A binder to this tetratricopeptide repeat protein from Paenactinomyces guangxiensis faced a mixed surface: nonpolar helical faces interspersed with polar side chains and flanked by loops bearing positive charges. Covering such a site means burying hydrocarbon without stranding polar groups away from water.

The target sequence was: MSLNVFLSRRVTSSILCRMLSNAKTCFQAALELEGNIQKKYLTIKTYTQSGLLYLKQNKMDLAQRTIEEAVRRGKKFHDDYRLVQALIGLGHCYLKQSKDLKGLKIFEEALELSKKHSFNLPMFDILLEITDICKRNNLPTYQKYVDDFQQAAIQLRKGGAG

The starting minibinder, of 85 residues, was: MSKERLDNILEGILAYFAFILKLLSVIEKYGEDAISEEELEKASSEVDELFKEMKKYAAFKDHEKAKKIIAKMIKITDEFFKKYE

All structures and effects reported here were computed, not measured.

The first candidate, L14N/D48E, was predicted to perform better than the starting design. Binder Leu14 had rested among the target's polar Lys45, Thr46 and Gln49; asparagine formed hydrogen bonds to Thr46 and the Leu42 backbone, and through its own backbone to Gln49. Binder Glu48 kept the salt bridge to target Arg18 while also reaching Met19 and Asn22. Either mutation may have improved polar pairing, and both entered the working design.

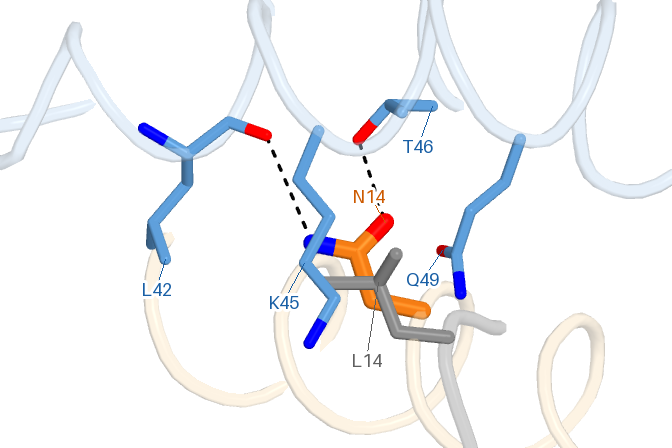
L14N is shown with target Leu42, Lys45, Thr46 and Gln49, the old side chain in gray, the new in orange and the target in blue. The close-ups each come from a single predicted structure, whose polar contacts are dashed; the text follows the consensus of the predictions, so the two can differ.

With I20L/E32V, engagement was expected to be impaired. Leucine at binder position 20 met the same neighbors as isoleucine, but valine at 32 could not keep the salt bridge to target Arg9. The lost charge or the altered branching might have been responsible.

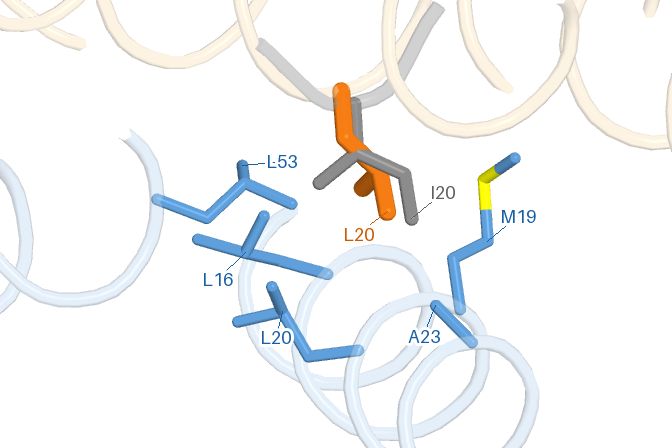
I20L is shown with target Met19, Leu20 and Leu53.

N14G/L40E reduced predicted binding. Glycine removed the side-chain hydrogen bonds at binder position 14, and it generally destabilizes helices. Glutamate at 40 exchanged packing against target Thr12 and Ile15 for a salt bridge to Arg10, apparently too little compensation.

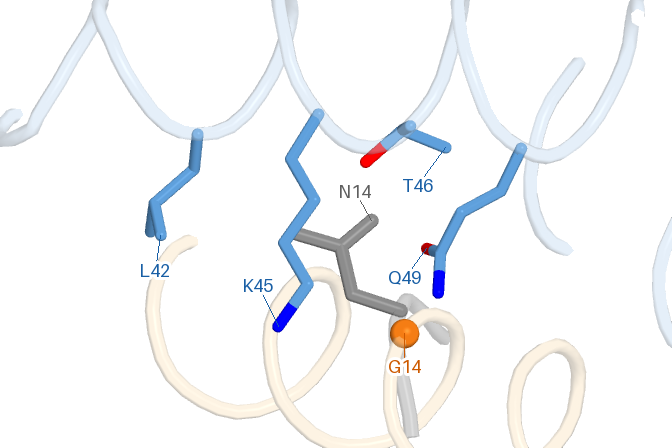
N14G is shown with target Leu42, Thr46 and Gln49.

E32Q/E48D produced weaker modelled binding. Neutral binder Gln32 lost the salt bridge to target Arg9, while the shorter Asp48 held target Arg18 but no longer reached Met19 or Asn22. Length as well as charge may therefore have mattered.

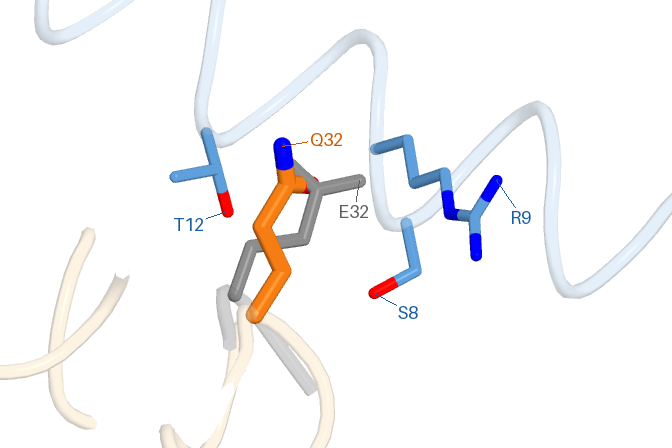
E32Q is shown with target Ser8, Arg9 and Thr12.

For predicted binding, A18R/D33E was harmful. Binder Ala18 had only grazed target Gln49, whereas arginine brought a positive charge near target Lys45, suggesting repulsion. Binder position 33 remained peripheral with either acid.

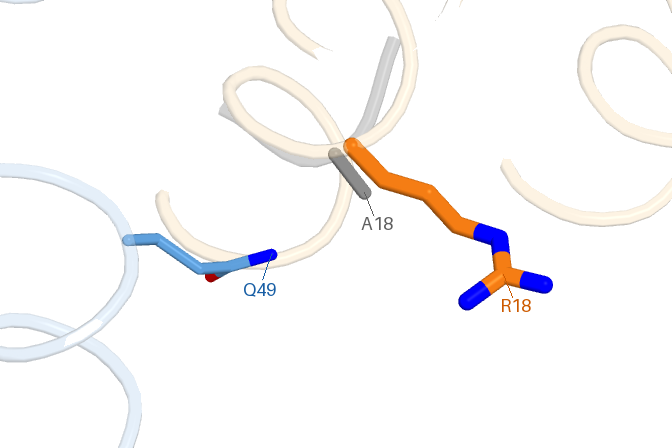
A18R is shown with target Gln49.

Under K3V/D7E, the computed interface became weaker. Binder Asp7 had hydrogen-bonded to the backbone of target Gln38 and Lys39, but glutamate found no stable partner here. Valine also gave up the contact between binder Lys3 and target Gln38, so the hold on this loop probably loosened.

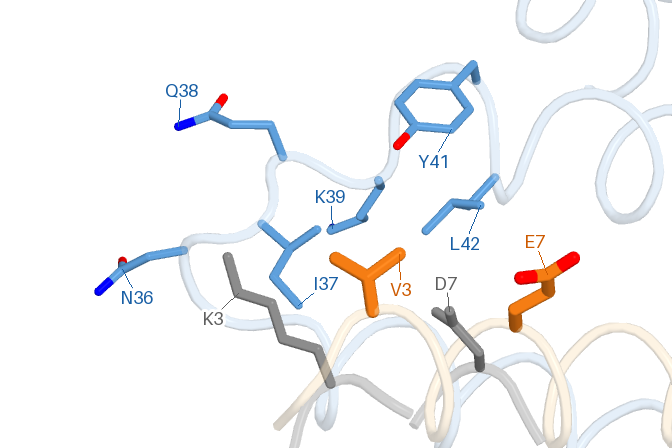
K3V/D7E is shown with target Gln38, Lys39 and Leu42.

The D7H/E48Q candidate was predicted to perform far worse than the working design. Binder His7 lost the hydrogen bonds to the target loop, and Gln48 retained target Met19 but neither Arg18 nor Asn22. Disrupting two separate polar sites at once could account for so large a decline.

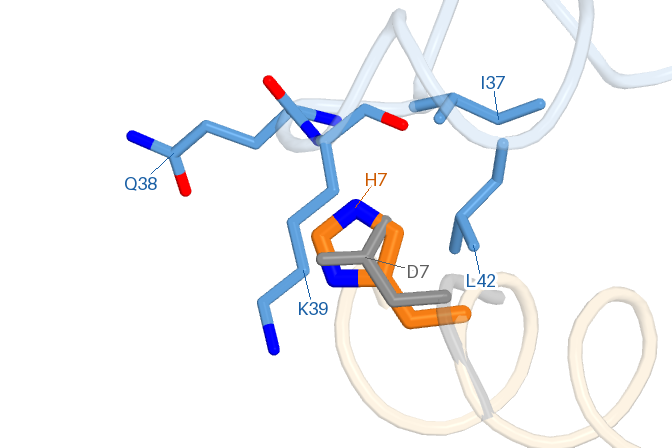
D7H is shown with target Gln38, Lys39 and Leu42.

With E4N/D7K, engagement was expected to be preserved. Binder Glu4 had scarcely met the target, and neither new residue made a lasting contact, so the loop hydrogen bonds were again lost. A new bond from binder Ser25 to target Lys56 had also appeared with K3V/D7E, leaving this tolerance unexplained. The working design stayed unchanged.

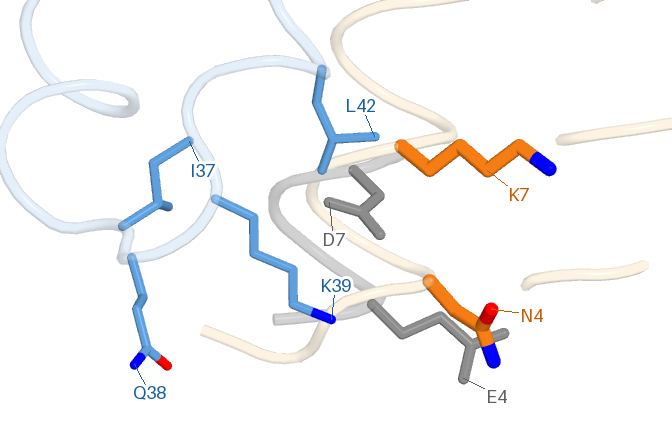
E4N/D7K is shown with target Ile37, Gln38 and Lys39.

F17W/L40V sharply reduced predicted binding. Binder Phe17 had fitted against target Ala23, Cys26, Phe27, Gln49 and Leu53; tryptophan, although larger, lost Cys26 and Phe27. The smaller valine at binder position 40 kept target Ile15 but lost Thr12. Both replacements were hydrophobic, which pointed to shape as the difficulty at one or both sites.

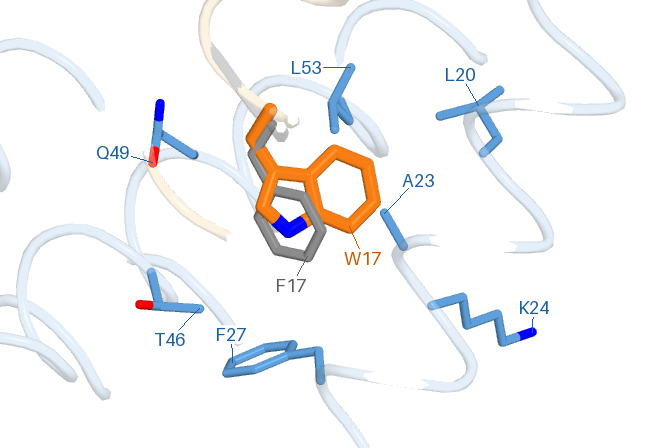
F17W is shown with target Ala23, Phe27, Gln49 and Leu53.

E32Q/E48L produced weaker modelled binding. Binder Gln32 traded the salt bridge with target Arg9 for a hydrogen bond to Ser13, and binder Leu48 merely brushed target Asn22. New contacts elsewhere seemingly did not offset the lost pairing with target Arg9 and Arg18.

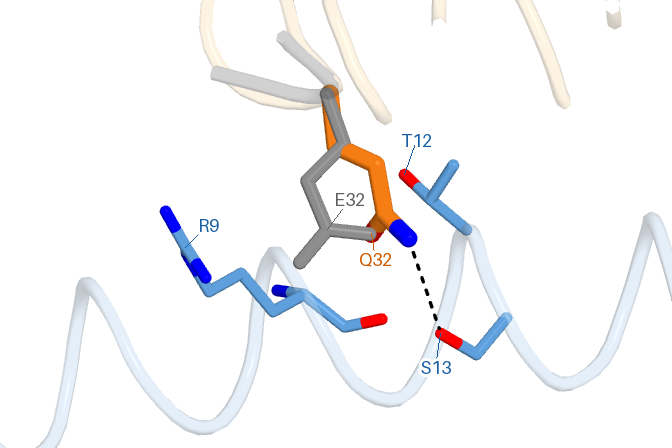
E32Q is shown with target Arg9, Thr12 and Ser13.

For predicted binding, L6K/D7E was beneficial. Like the leucine before it, binder Lys6 lay against target Leu33 and Ile37, but it added a hydrogen bond to the Gly35 backbone, as suits a hydrocarbon stem with a polar tip. This time binder Glu7 maintained the backbone bonds to target Gln38 and Lys39, suggesting that its behavior depended on its neighbors. Both mutations joined the working design.

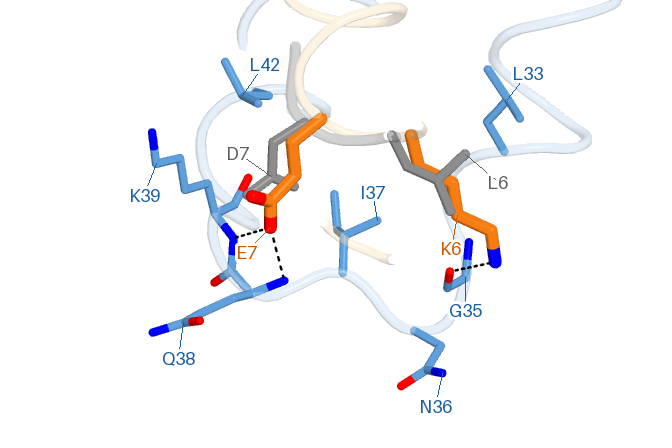
L6K/D7E is shown with target Leu33, Gly35, Ile37, Gln38 and Lys39.

Under L21Q/E48A, the computed interface became much weaker. Binder Gln21 gained a hydrogen bond to the backbone of target Gln49 but lost leucine's packing against Gln49 and Leu52. Alanine at binder position 48 reached neither target Arg18 nor Met19. Lost nonpolar burial and lost charge pairing may both have contributed.

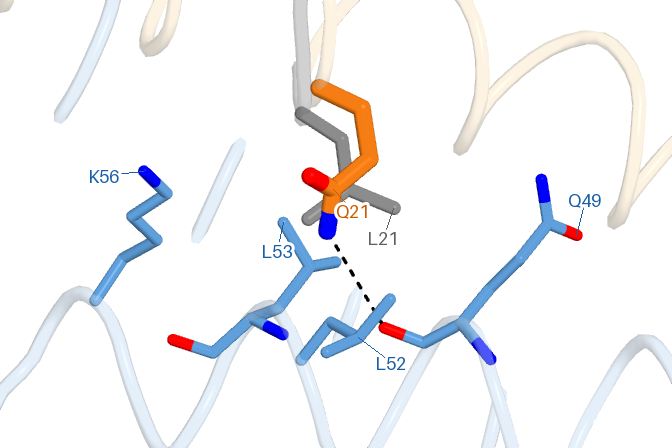
L21Q is shown with target Gln49, Leu52 and Leu53.

The E32R/E48Y candidate was predicted to perform on par with the working design. Binder Arg32 gave up hydrogen bonds to target Ser8 and Arg9, and binder Tyr48 lay against target Asn22 instead of pairing with Arg18. Binder Glu41 took over that salt bridge, which may have compensated. Neither mutation was retained.

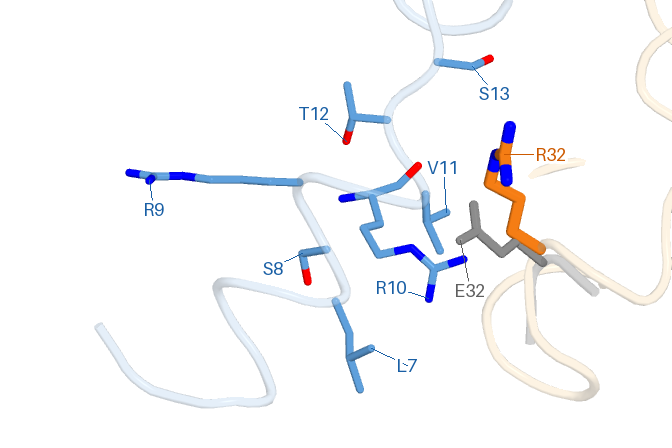
E32R is shown with target Ser8, Arg9, Arg10 and Ser13.

With M1K/E11I, engagement was expected to hold steady. Binder Lys1 lost methionine's contact with target Leu33, while binder Ile11 touched target Leu42 as glutamate had. Both positions appeared tolerant, and the pair was not carried forward.

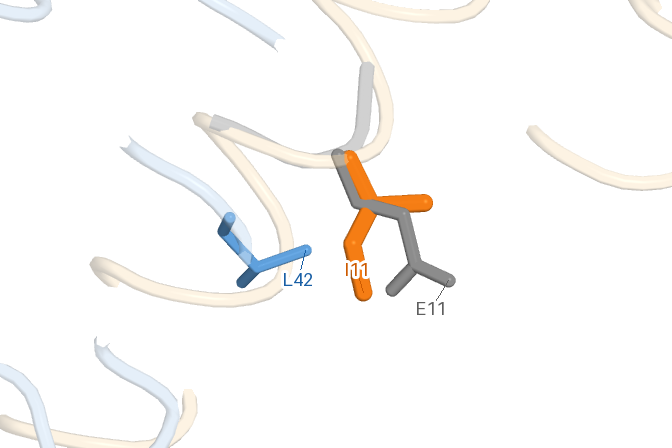
E11I is shown with target Leu42.

K3H/E37V did not appreciably alter predicted binding. Binder Glu37 had formed a salt bridge with target Arg9 and hydrogen bonds to Val11 and Thr12; valine offered only packing against Ser8 and Val11. A new hydrogen bond from binder His3 to target Gln38 might have offset this. The working design was kept.

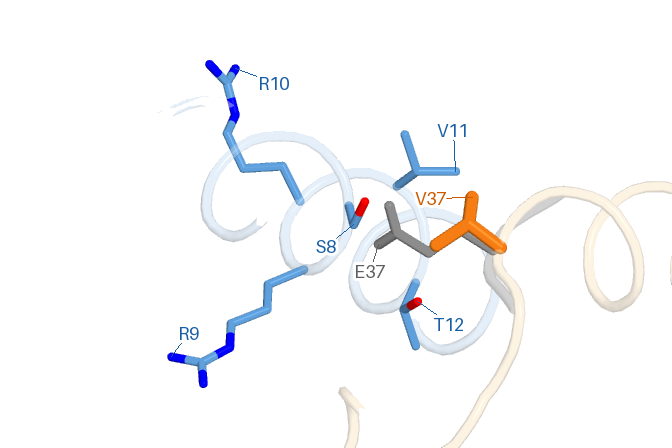
E37V is shown with target Ser8, Arg9, Val11 and Thr12.

K3L/E37V left modelled binding essentially unaltered and was not adopted. Binder Val37 shed the same polar contacts, while position 3 shifted from target Asn36 to Ile37 and Gln38. Since a leucine side chain cannot form hydrogen bonds, the simpler inference was that binder Glu37 contributed less than its contacts implied.

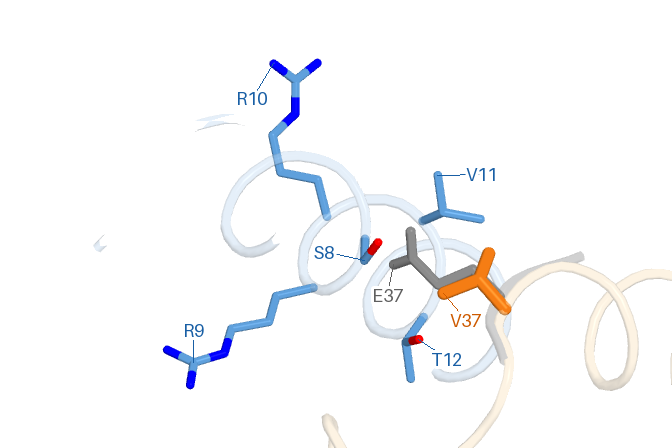
E37V is shown beside target Ser8, Arg9 and Val11.

The best design overall carried L6K/D7E/L14N/D48E and was predicted to bind far better than the start, with a confidently modelled interface.

Its sequence was: MSKERKENILEGINAYFAFILKLLSVIEKYGEDAISEEELEKASSEVEELFKEMKKYAAFKDHEKAKKIIAKMIKITDEFFKKYE

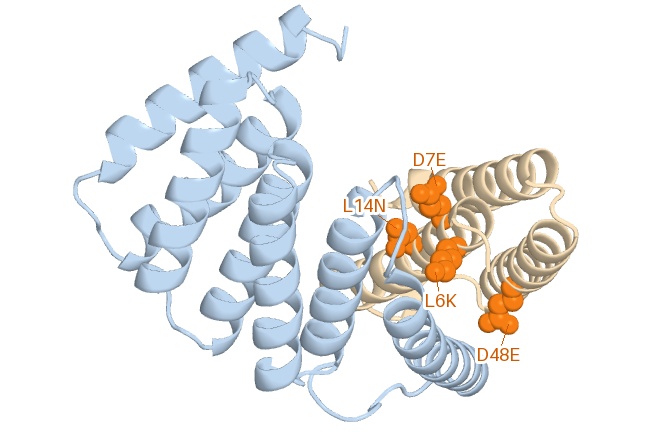
The whole final complex is shown with the target in pale blue, the binder in pale orange and the side chains that differ from the start as orange spheres.

The predictions favored a nonpolar core on the binder's first helix, with Phe17, Ile20 and Leu21 covering target Met19, Leu20, Ala23, Phe27, Leu52 and Leu53, supported by binder Leu40 against target Ile15. Around that core they favored well-matched polar groups on the binder: a small amide at 14 for target Thr46 and the Leu42 backbone, a long acid at 48 for target Arg18, and lysine at 6 together with glutamate at 7 for the backbone of the target's Gly35–Lys39 loop. An acid at binder position 32, near target Arg9, was usually preferred, although E32R/E48Y showed that neither it nor the acid at 48 was indispensable. Binder positions 1, 4, 11 and 37 appeared more forgiving.

The predictions disfavored reshaping the binder's core or making it polar, glycine at 14, a positive charge at 18 beside target Lys45, and leaving target Arg18 without an acidic partner. Because every candidate changed two residues, each of these preferences remained an inference from paired mutations.